# A nanobody against an Enterobacterales tail fiber assembly protein, edit by edit

A threonine on a helix near the N terminus is the landmark of this site on the tail fiber assembly protein from Enterobacterales. The starting nanobody met it with both CDR1 and CDR3.

Target sequence: MKLTDENKRKPVITLHSIMEGSSSITQVFYDEDGDWQFFDSEIISETDYMVVGVNQIISVDNSLLFLPDMSLGEKVQRTSKSGGWEKF

Starting nanobody: QVQLQESGGGLVQAGGSLRLSCAVSGISISDVYMYWYRQAPGKQRELVAIITDDGIIAYADSAKGRFTISRDNTKNTVYLQMDNLKPEDTAVYYCNANRDGTHYWGQGTQVTVSS

Backbone model:
């Protein structure tokens, strides 16, 4: 599945810190249920999770437009916002 | 009926420039994601550049700093300005429209960069 082929308003999971710009996306999950998750590499507090639309997560990080095609259960990471995505 | 027509390809020397155009009919480019792809002989088609319906832009690493995607919504036309062209940019370039995962393709335009 490519993120760019999803409905623009499909809900995805991310972090308040990412949406506020205090953290960067370094991990992306396309889980077994077909849900997208966008995290940094930090330990996540339960209260930091939030749900946004596909269009909203792309608007805070336009490099997601080049996110690779992901199979169910796949996860990718990068070392920085300018780095390439690697499966892990 | 959605139609995409590429133009502006040709033969150019390395270091030169070309501007590709994609005239779109049957759909508004302001409602869809627009893409430029390319396919060199014997290679898989690769994404070069994307512009979203709300104007967010991204490039492949091979295109960054050399290629510029743009659009004119009043002409329903998407462009790819290609500068500092290299022999490895030789390919057929395809325009593509993506409406919620449904893709429409043009016929392609040949770009040939001589050394």
């Amino acid at each position: 599945m490519k993120l760019t082929d999803e409905n623009k308003r499909k809900p995805v999971i991310t972090l308040h810190s990412i949406m506020e710009g205090s953290s960067s996306i370094t991990q992306v999950f396309y889980d077994e249920d077909g849900d997208w998750q966008f995290f940094d590499s930090e330990i996540i507090s339960e209260t930091d999770y939030m749900v946004v639309g596909v269009n909203q997560i792309i608007s805070v990080d336009n490099s997601l437009l080049f996110l690779p095609d992901m199979s169910l259960g796949e996860k990718v990471q990068r070392t920085s916002k300018s780095g390439g995505w690697e499966k892990f | 009926q959605v139609q995409l027509q590429e133009s502006g390809g040709g033969l150019v020397q390395a270091g030169g420039s070309l501007r590709l155009s994609c005239a779109v009919s049957g759909i508004s480019i302001s409602d869809v994601y627009m893409y430029w792809y390319r396919q060199a002989p014997g290679k898989q088609r690769e994404l070069v550049a994307i512009i979203t319906d709300d104007g967010i832009i991204a490039y492949a690493d091979s295109a960054k700093g050399r290629f510029t995607i743009s659009r004119d919504n009043t002409k329903n036309t998407v462009y790819l300005q290609m500068d500092n062209l290299k022999p490895e940019d030789t390919a057929v370039y395809y325009c593509n429209a993506n409406r919620d995962g449904t893709h429409y393709w043009g016929q392609g335009t040949q770009v040939t960069v001589s050394s």

Every structure and every effect on binding described here was predicted by computation, not measured.

That threonine is T4. At the start, the binder's CDR3 also hydrogen-bonded to the neighbouring target residue D5, while CDR2 and framework residues L47 and A60 covered the target's hydrophobic pair, L65 and F66. Each design was made from the best so far, the incumbent, and compared with it.

## Design 1: I50->P + D53->L + N98->S + G101->F

In the binder's CDR2, I50 had rested on target L65 and F66, and D53 had formed a salt bridge with target K8. In CDR3, N98 had hydrogen-bonded to the target's T4 backbone and D5, which G101 only grazed.

The design underperformed badly in silico and could not be placed reliably on the target. Putting proline in a strand while removing a charge pair may have been too disruptive, though no single edit could be blamed.

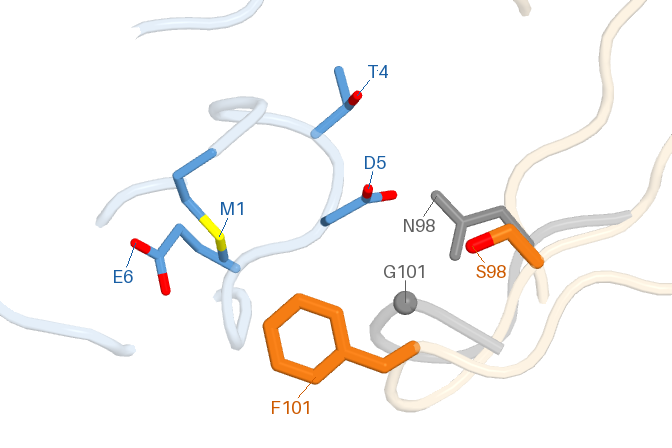
G101->F and N98->S laid onto the incumbent's pose near target T4, D5 and E6, with old side chains gray, new ones orange and target residues blue. Each close-up shows one of several predicted models, with close polar atoms joined by dashes; the description keeps to bonds found in a majority of the models.

## Design 2: Y59->K

Binder Y59, in CDR2, had made only glancing contact with target F66. The predicted effect of lysine was negative. It brushed F66 much as tyrosine had, so the contacts did not explain the loss; a charge may be less welcome than a ring beside this hydrophobic patch.

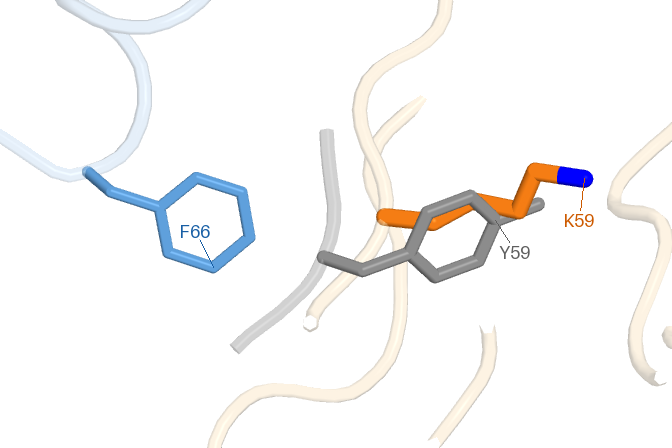
Y59->K beside target F66.

## Design 3: I29->V + A58->H + N98->S + G101->F

Binder I29, in CDR1, had no lasting contact, whereas A58, in CDR2, sat against target L65 and F66. The CDR3 edits again changed residues facing target T4 and D5.

Together they were predicted to impair binding severely, and no dependable pose emerged. Histidine may have been too bulky for the alanine's space, but the other edits confounded that reading.

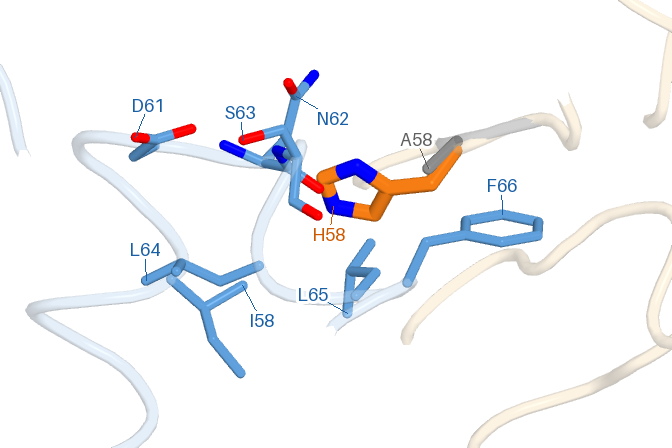
A58->H laid onto the incumbent's pose, near target N62, L65 and F66.

## Design 4: A58->M

Here only the binder's alanine against target L65 and F66 was changed. Methionine was predicted to destabilize the complex greatly, leaving no well-defined interface. Since its chemistry should suit a hydrophobic patch, size was the likely problem: the binder's backbone seems to pass very close to the target here.

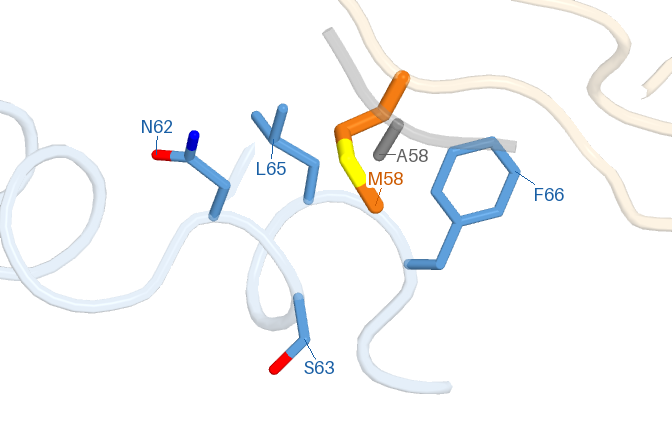
A58->M with target N62, S63, L65 and F66.

## Design 5: Y33->W

The binder's Y33, in CDR1, had leaned on target T4. With tryptophan there, the design underperformed the incumbent by a wide margin in silico. Its position on the target became uncertain, perhaps because the larger ring could not fit among the starting design's other side chains.

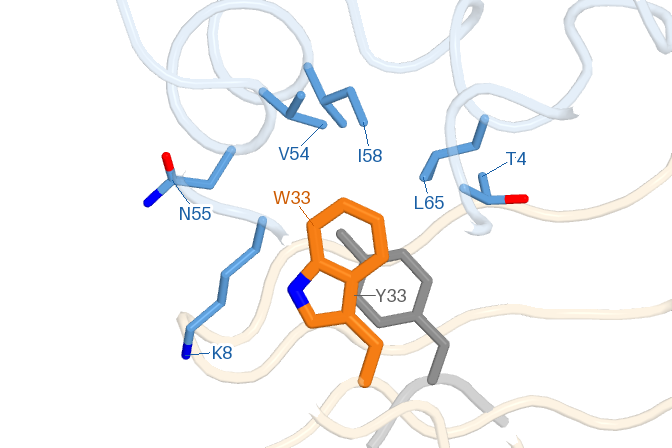
Y33->W among target T4, K8, V54, N55 and I58.

## Design 6: I56->E + A58->Y + N98->S + D100->S

Binder I56 had lain against target S59 and N62, and A58 against L65 and F66. In CDR3, N98 had bonded to target T4 and D5, while D100 skimmed D5 and N7.

This set was expected to hurt considerably, and it gave no trustworthy pose. Tyrosine at 58 fitted the pattern of crowding, although glutamate on a packing surface or a shorter residue at 98 could also have contributed.

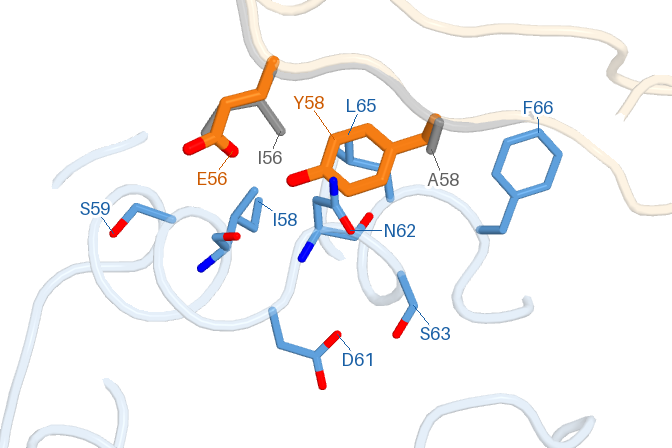
A58->Y and I56->E laid onto the incumbent's pose, near target S59, N62, L65 and F66.

## Design 7: D54->E + A58->G

In CDR2, D54 had no stable partner, and A58 pressed its methyl group against target L65 and F66. The pair was predicted to impair binding. E54 just reached target N55, while G58 kept only faint contact with the hydrophobic pair. Lost packing was a plausible cause, though neither edit was tested alone.

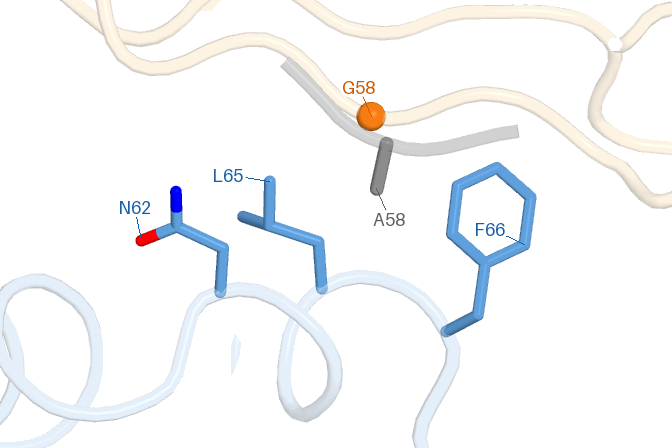
A58->G facing target N62, L65 and F66.

## Design 8: Y33->L + H103->N

Binder Y33 had packed against target T4, and H103, in CDR3, had hydrogen-bonded to target D5. The predicted effect was strongly negative. No reliable pose remained to inspect, but the edits may have loosened neighbouring holds on the same helix.

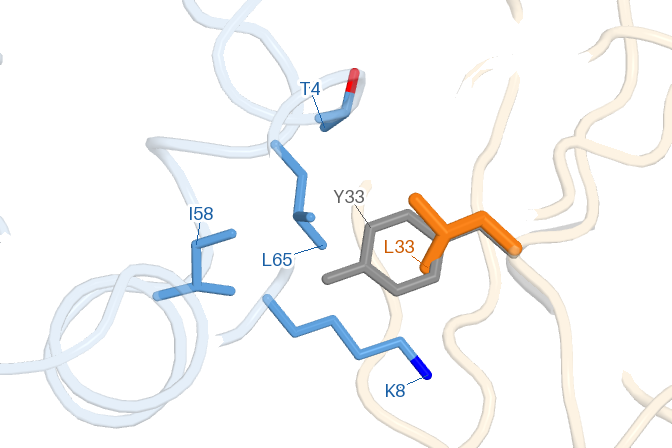
Y33->L laid onto the incumbent's pose, near target T4, K8, I58 and L65.

## Design 9: I57->D

The binder's I57, in CDR2, had only brushed target N62 and L65. Aspartate was predicted to improve binding, and this design replaced the start as incumbent.

The backbone of D57 now hydrogen-bonded to target N62, while binder D53 lost its packing on K8 but kept the salt bridge. Because the new bond used the main chain, aspartate probably acted indirectly, perhaps by letting the strand settle differently.

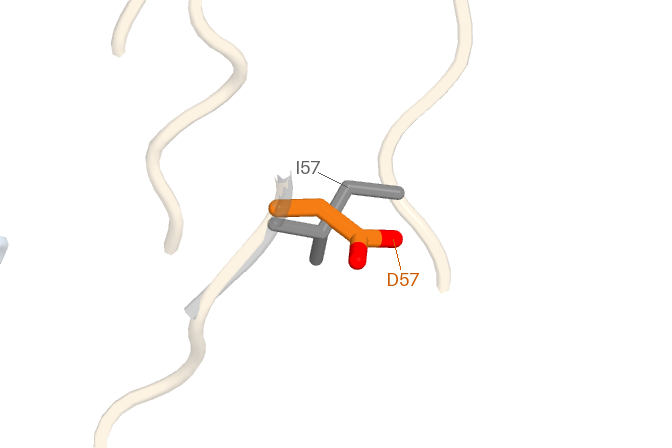
I57->D, with no target residue close enough to be drawn.

## Design 10: V32->A + D54->E

Neither V32 in CDR1 nor D54 in CDR2 had touched the target consistently. Changing both was predicted to destabilize the complex markedly.

A32 made no steady contact and E54 grazed target N55, but binder D57 lost its bond to N62 and binder I56 lost its packing against target I58. Valine may have supported the loops from within, which would explain losses away from the edits.

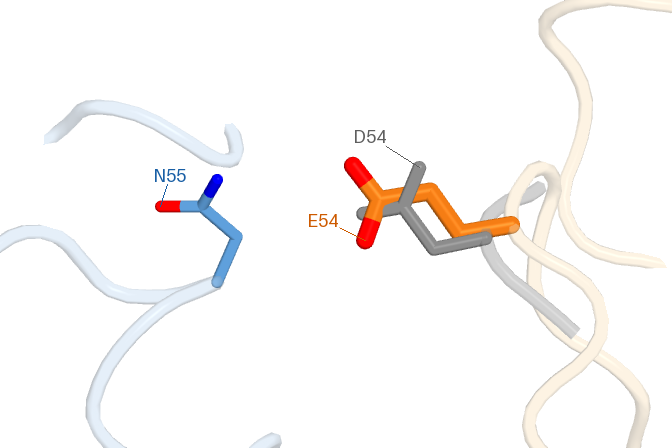
D54->E near target N55.

## Design 11: V32->A + D54->E + G55->D + D57->T

Of these binder residues, only D57 had held a steady contact, its backbone bond to target N62. In silico the design underperformed heavily, with no settled binding mode. It contained the pair from design 10, which may have been enough, so it said little about positions 55 and 57.

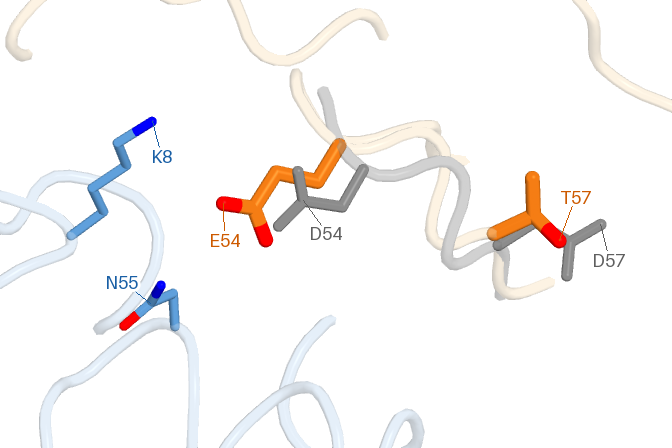
D57->T and D54->E, with target K8 and N55.

## Design 12: I56->E + A58->P + N98->D + G101->F

Binder I56 had packed along target I58, S59 and N62, with A58 on L65 and F66. N98 had bonded to target T4 and D5, and G101 lay at the edge of D5.

The combination was expected to hurt severely, and the binder could not be positioned with confidence. Proline could have distorted the CDR2 strand, and aspartate at 98 would have faced a like charge on target D5.

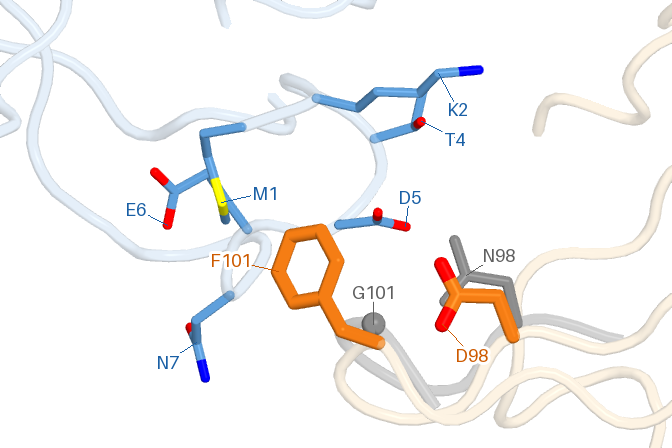
G101->F and N98->D laid onto the incumbent's pose, near target T4, D5, E6 and N7.

## Design 13: Y35->W + I50->R

The binder's Y35, in CDR1, had hydrogen-bonded to target T4, and I50 had covered L65 and F66. A large negative effect was predicted, without a credible pose. Tryptophan lacks the tyrosine hydroxyl, and arginine would bring charge onto a hydrophobic surface; either could have been responsible.

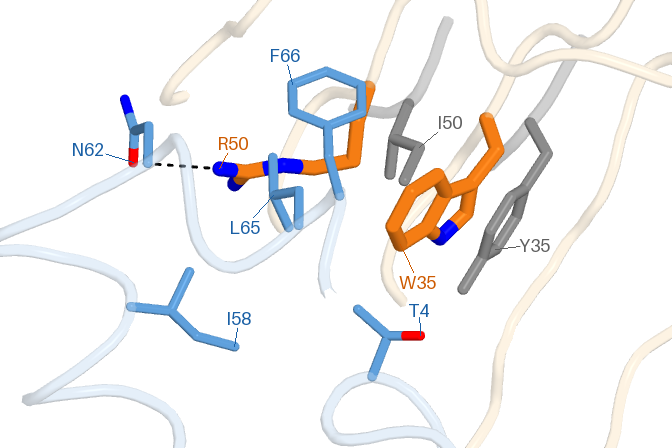
I50->R and Y35->W, with target T4, L65 and F66.

## Design 14: D54->E + Y59->F

Binder D54 still had no partner, and Y59 lay at the margin of target F66. This pair was predicted to stabilize the complex, and both edits joined D57 in the incumbent.

E54 hydrogen-bonded to target N55, while F59 touched F66 as lightly as before. Glutamate's extra reach may have helped, but it had not made that bond in designs 7 or 10, so removing the hydroxyl at 59 may have mattered too.

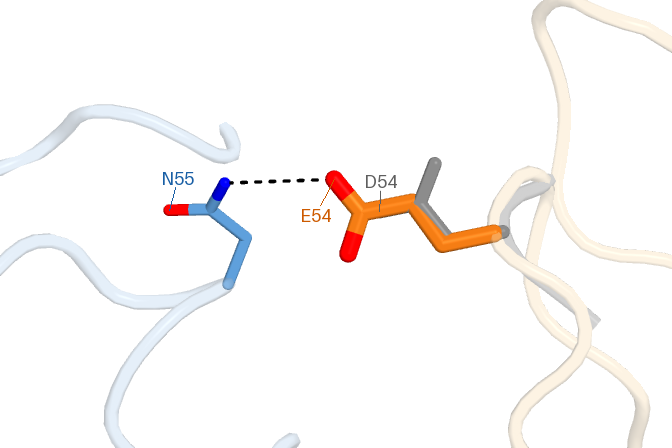
D54->E and target N55.

## Design 15: Y35->K + A58->G

Binder Y35 had bonded to target T4, and A58 had rested on L65 and F66. The design underperformed the incumbent in silico.

K35 kept a hydrogen bond to T4, packed against it and formed a salt bridge with target D5. Binder Y33 gained packing on target I58, and I50 on T4. However, CDR2 lost the contact of T52 with target L65 and the bonds from E54 to N55 and D57 to N62. The binder seemed to have shifted, giving up more than it gained.

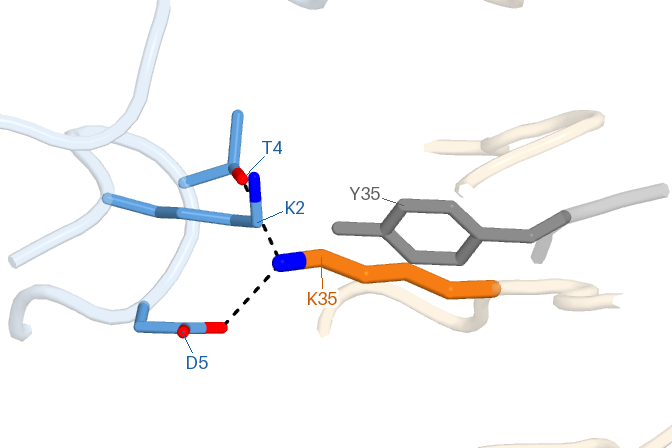
Y35->K near target K2, T4 and D5.

## Design 16: Y33->W + Y35->K + G55->D + A58->G

The binder's Y33 and Y35 had both engaged target T4, G55 had no regular contact, and A58 had sat on L65 and F66. The design outperformed the incumbent in silico, and all four edits were carried forward.

W33 spread across target T4, K8, V54, N55 and I58. K35 packed on T4, bonded to its side chain and backbone, and paired with D5. Binder N98 gained bonds to the backbone of D5 and E6, and I50 traded F66 for T4. D55 had no steady contact, G58 only skimmed L65 and F66, and the contacts of binder T52 with L65 and E54 with N55 disappeared.

Only W33 and D55 separated this from design 15, and the contacts pointed to the tryptophan. Since Y33->W alone had been predicted to hurt badly, K35 and G58 may have made room for the ring.

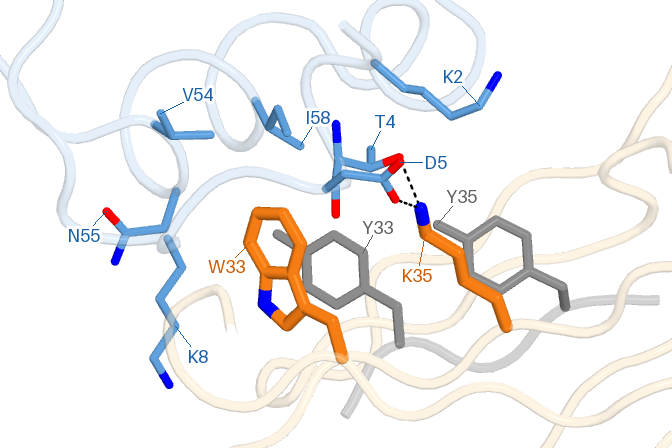
Y33->W and Y35->K among target T4, D5, K8, V54, N55 and I58.

## Design 17: K35->Y + D57->T + G58->A + F59->Y

Binder K35 had gripped target T4 and D5. D57 by now only grazed L65, and G58 and F59 lay lightly against the hydrophobic patch.

The edits were predicted to impair binding sharply, and no reliable pose survived. As in design 5, W33 was combined with Y35 and A58, supporting the idea that it needed slimmer neighbours, though the edits at 57 and 59 could have contributed.

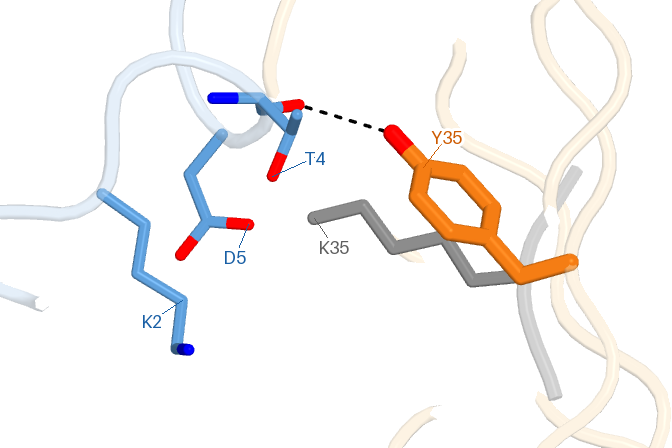
K35->Y beside target K2, T4 and D5.

## The resulting nanobody

Design 16 was the best overall, far outperforming the start in silico, with a confidently predicted interface. It carried Y33->W + Y35->K + D54->E + G55->D + I57->D + A58->G + Y59->F.

Final sequence: QVQLQESGGGLVQAGGSLRLSCAVSGISISDVWMKWYRQAPGKQRELVAIITDEDIDGFADSAKGRFTISRDNTKNTVYLQMDNLKPEDTAVYYCNANRDGTHYWGQGTQVTVSS

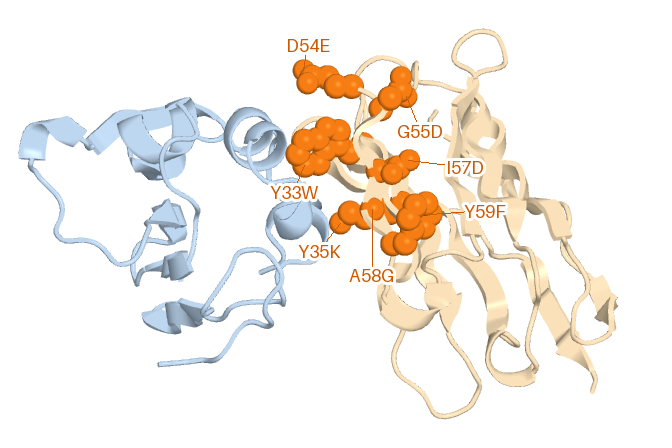
The whole final complex, with the target pale blue, the binder pale orange and side chains that differ from the start as orange spheres.

## What this target wants from a binder

Around target T4, the predictions favored a broad aromatic ring at binder position 33 and a lysine at 35 reaching D5, accompanied by glycine at 58. These appeared to work as a set, since neither the tryptophan alone nor the lysine and glycine pair was predicted to help.

The best model kept hydrophobic L47, I50 and A60 over target L65 and F66, and I56 against S59 and N62. Polar N98 and H103 bonded to the target backbone between T4 and E6. The target's basic loop met acidic partners, binder D53 at K8 and D100 at R9, with further bonds from the backbones of D31 and D100. None of these positions was edited alone, so their importance was inferred mainly from contacts. At the rim, the predictions favored aspartate at 57, and glutamate at 54 together with phenylalanine at 59.

They disfavored every residue tried at 58 that was larger than alanine, as well as lysine at 59. Less certainly, because the edits came in groups, they argued against charge at 50 or 56, proline at 50, shrinking V32, and replacing N98 or H103.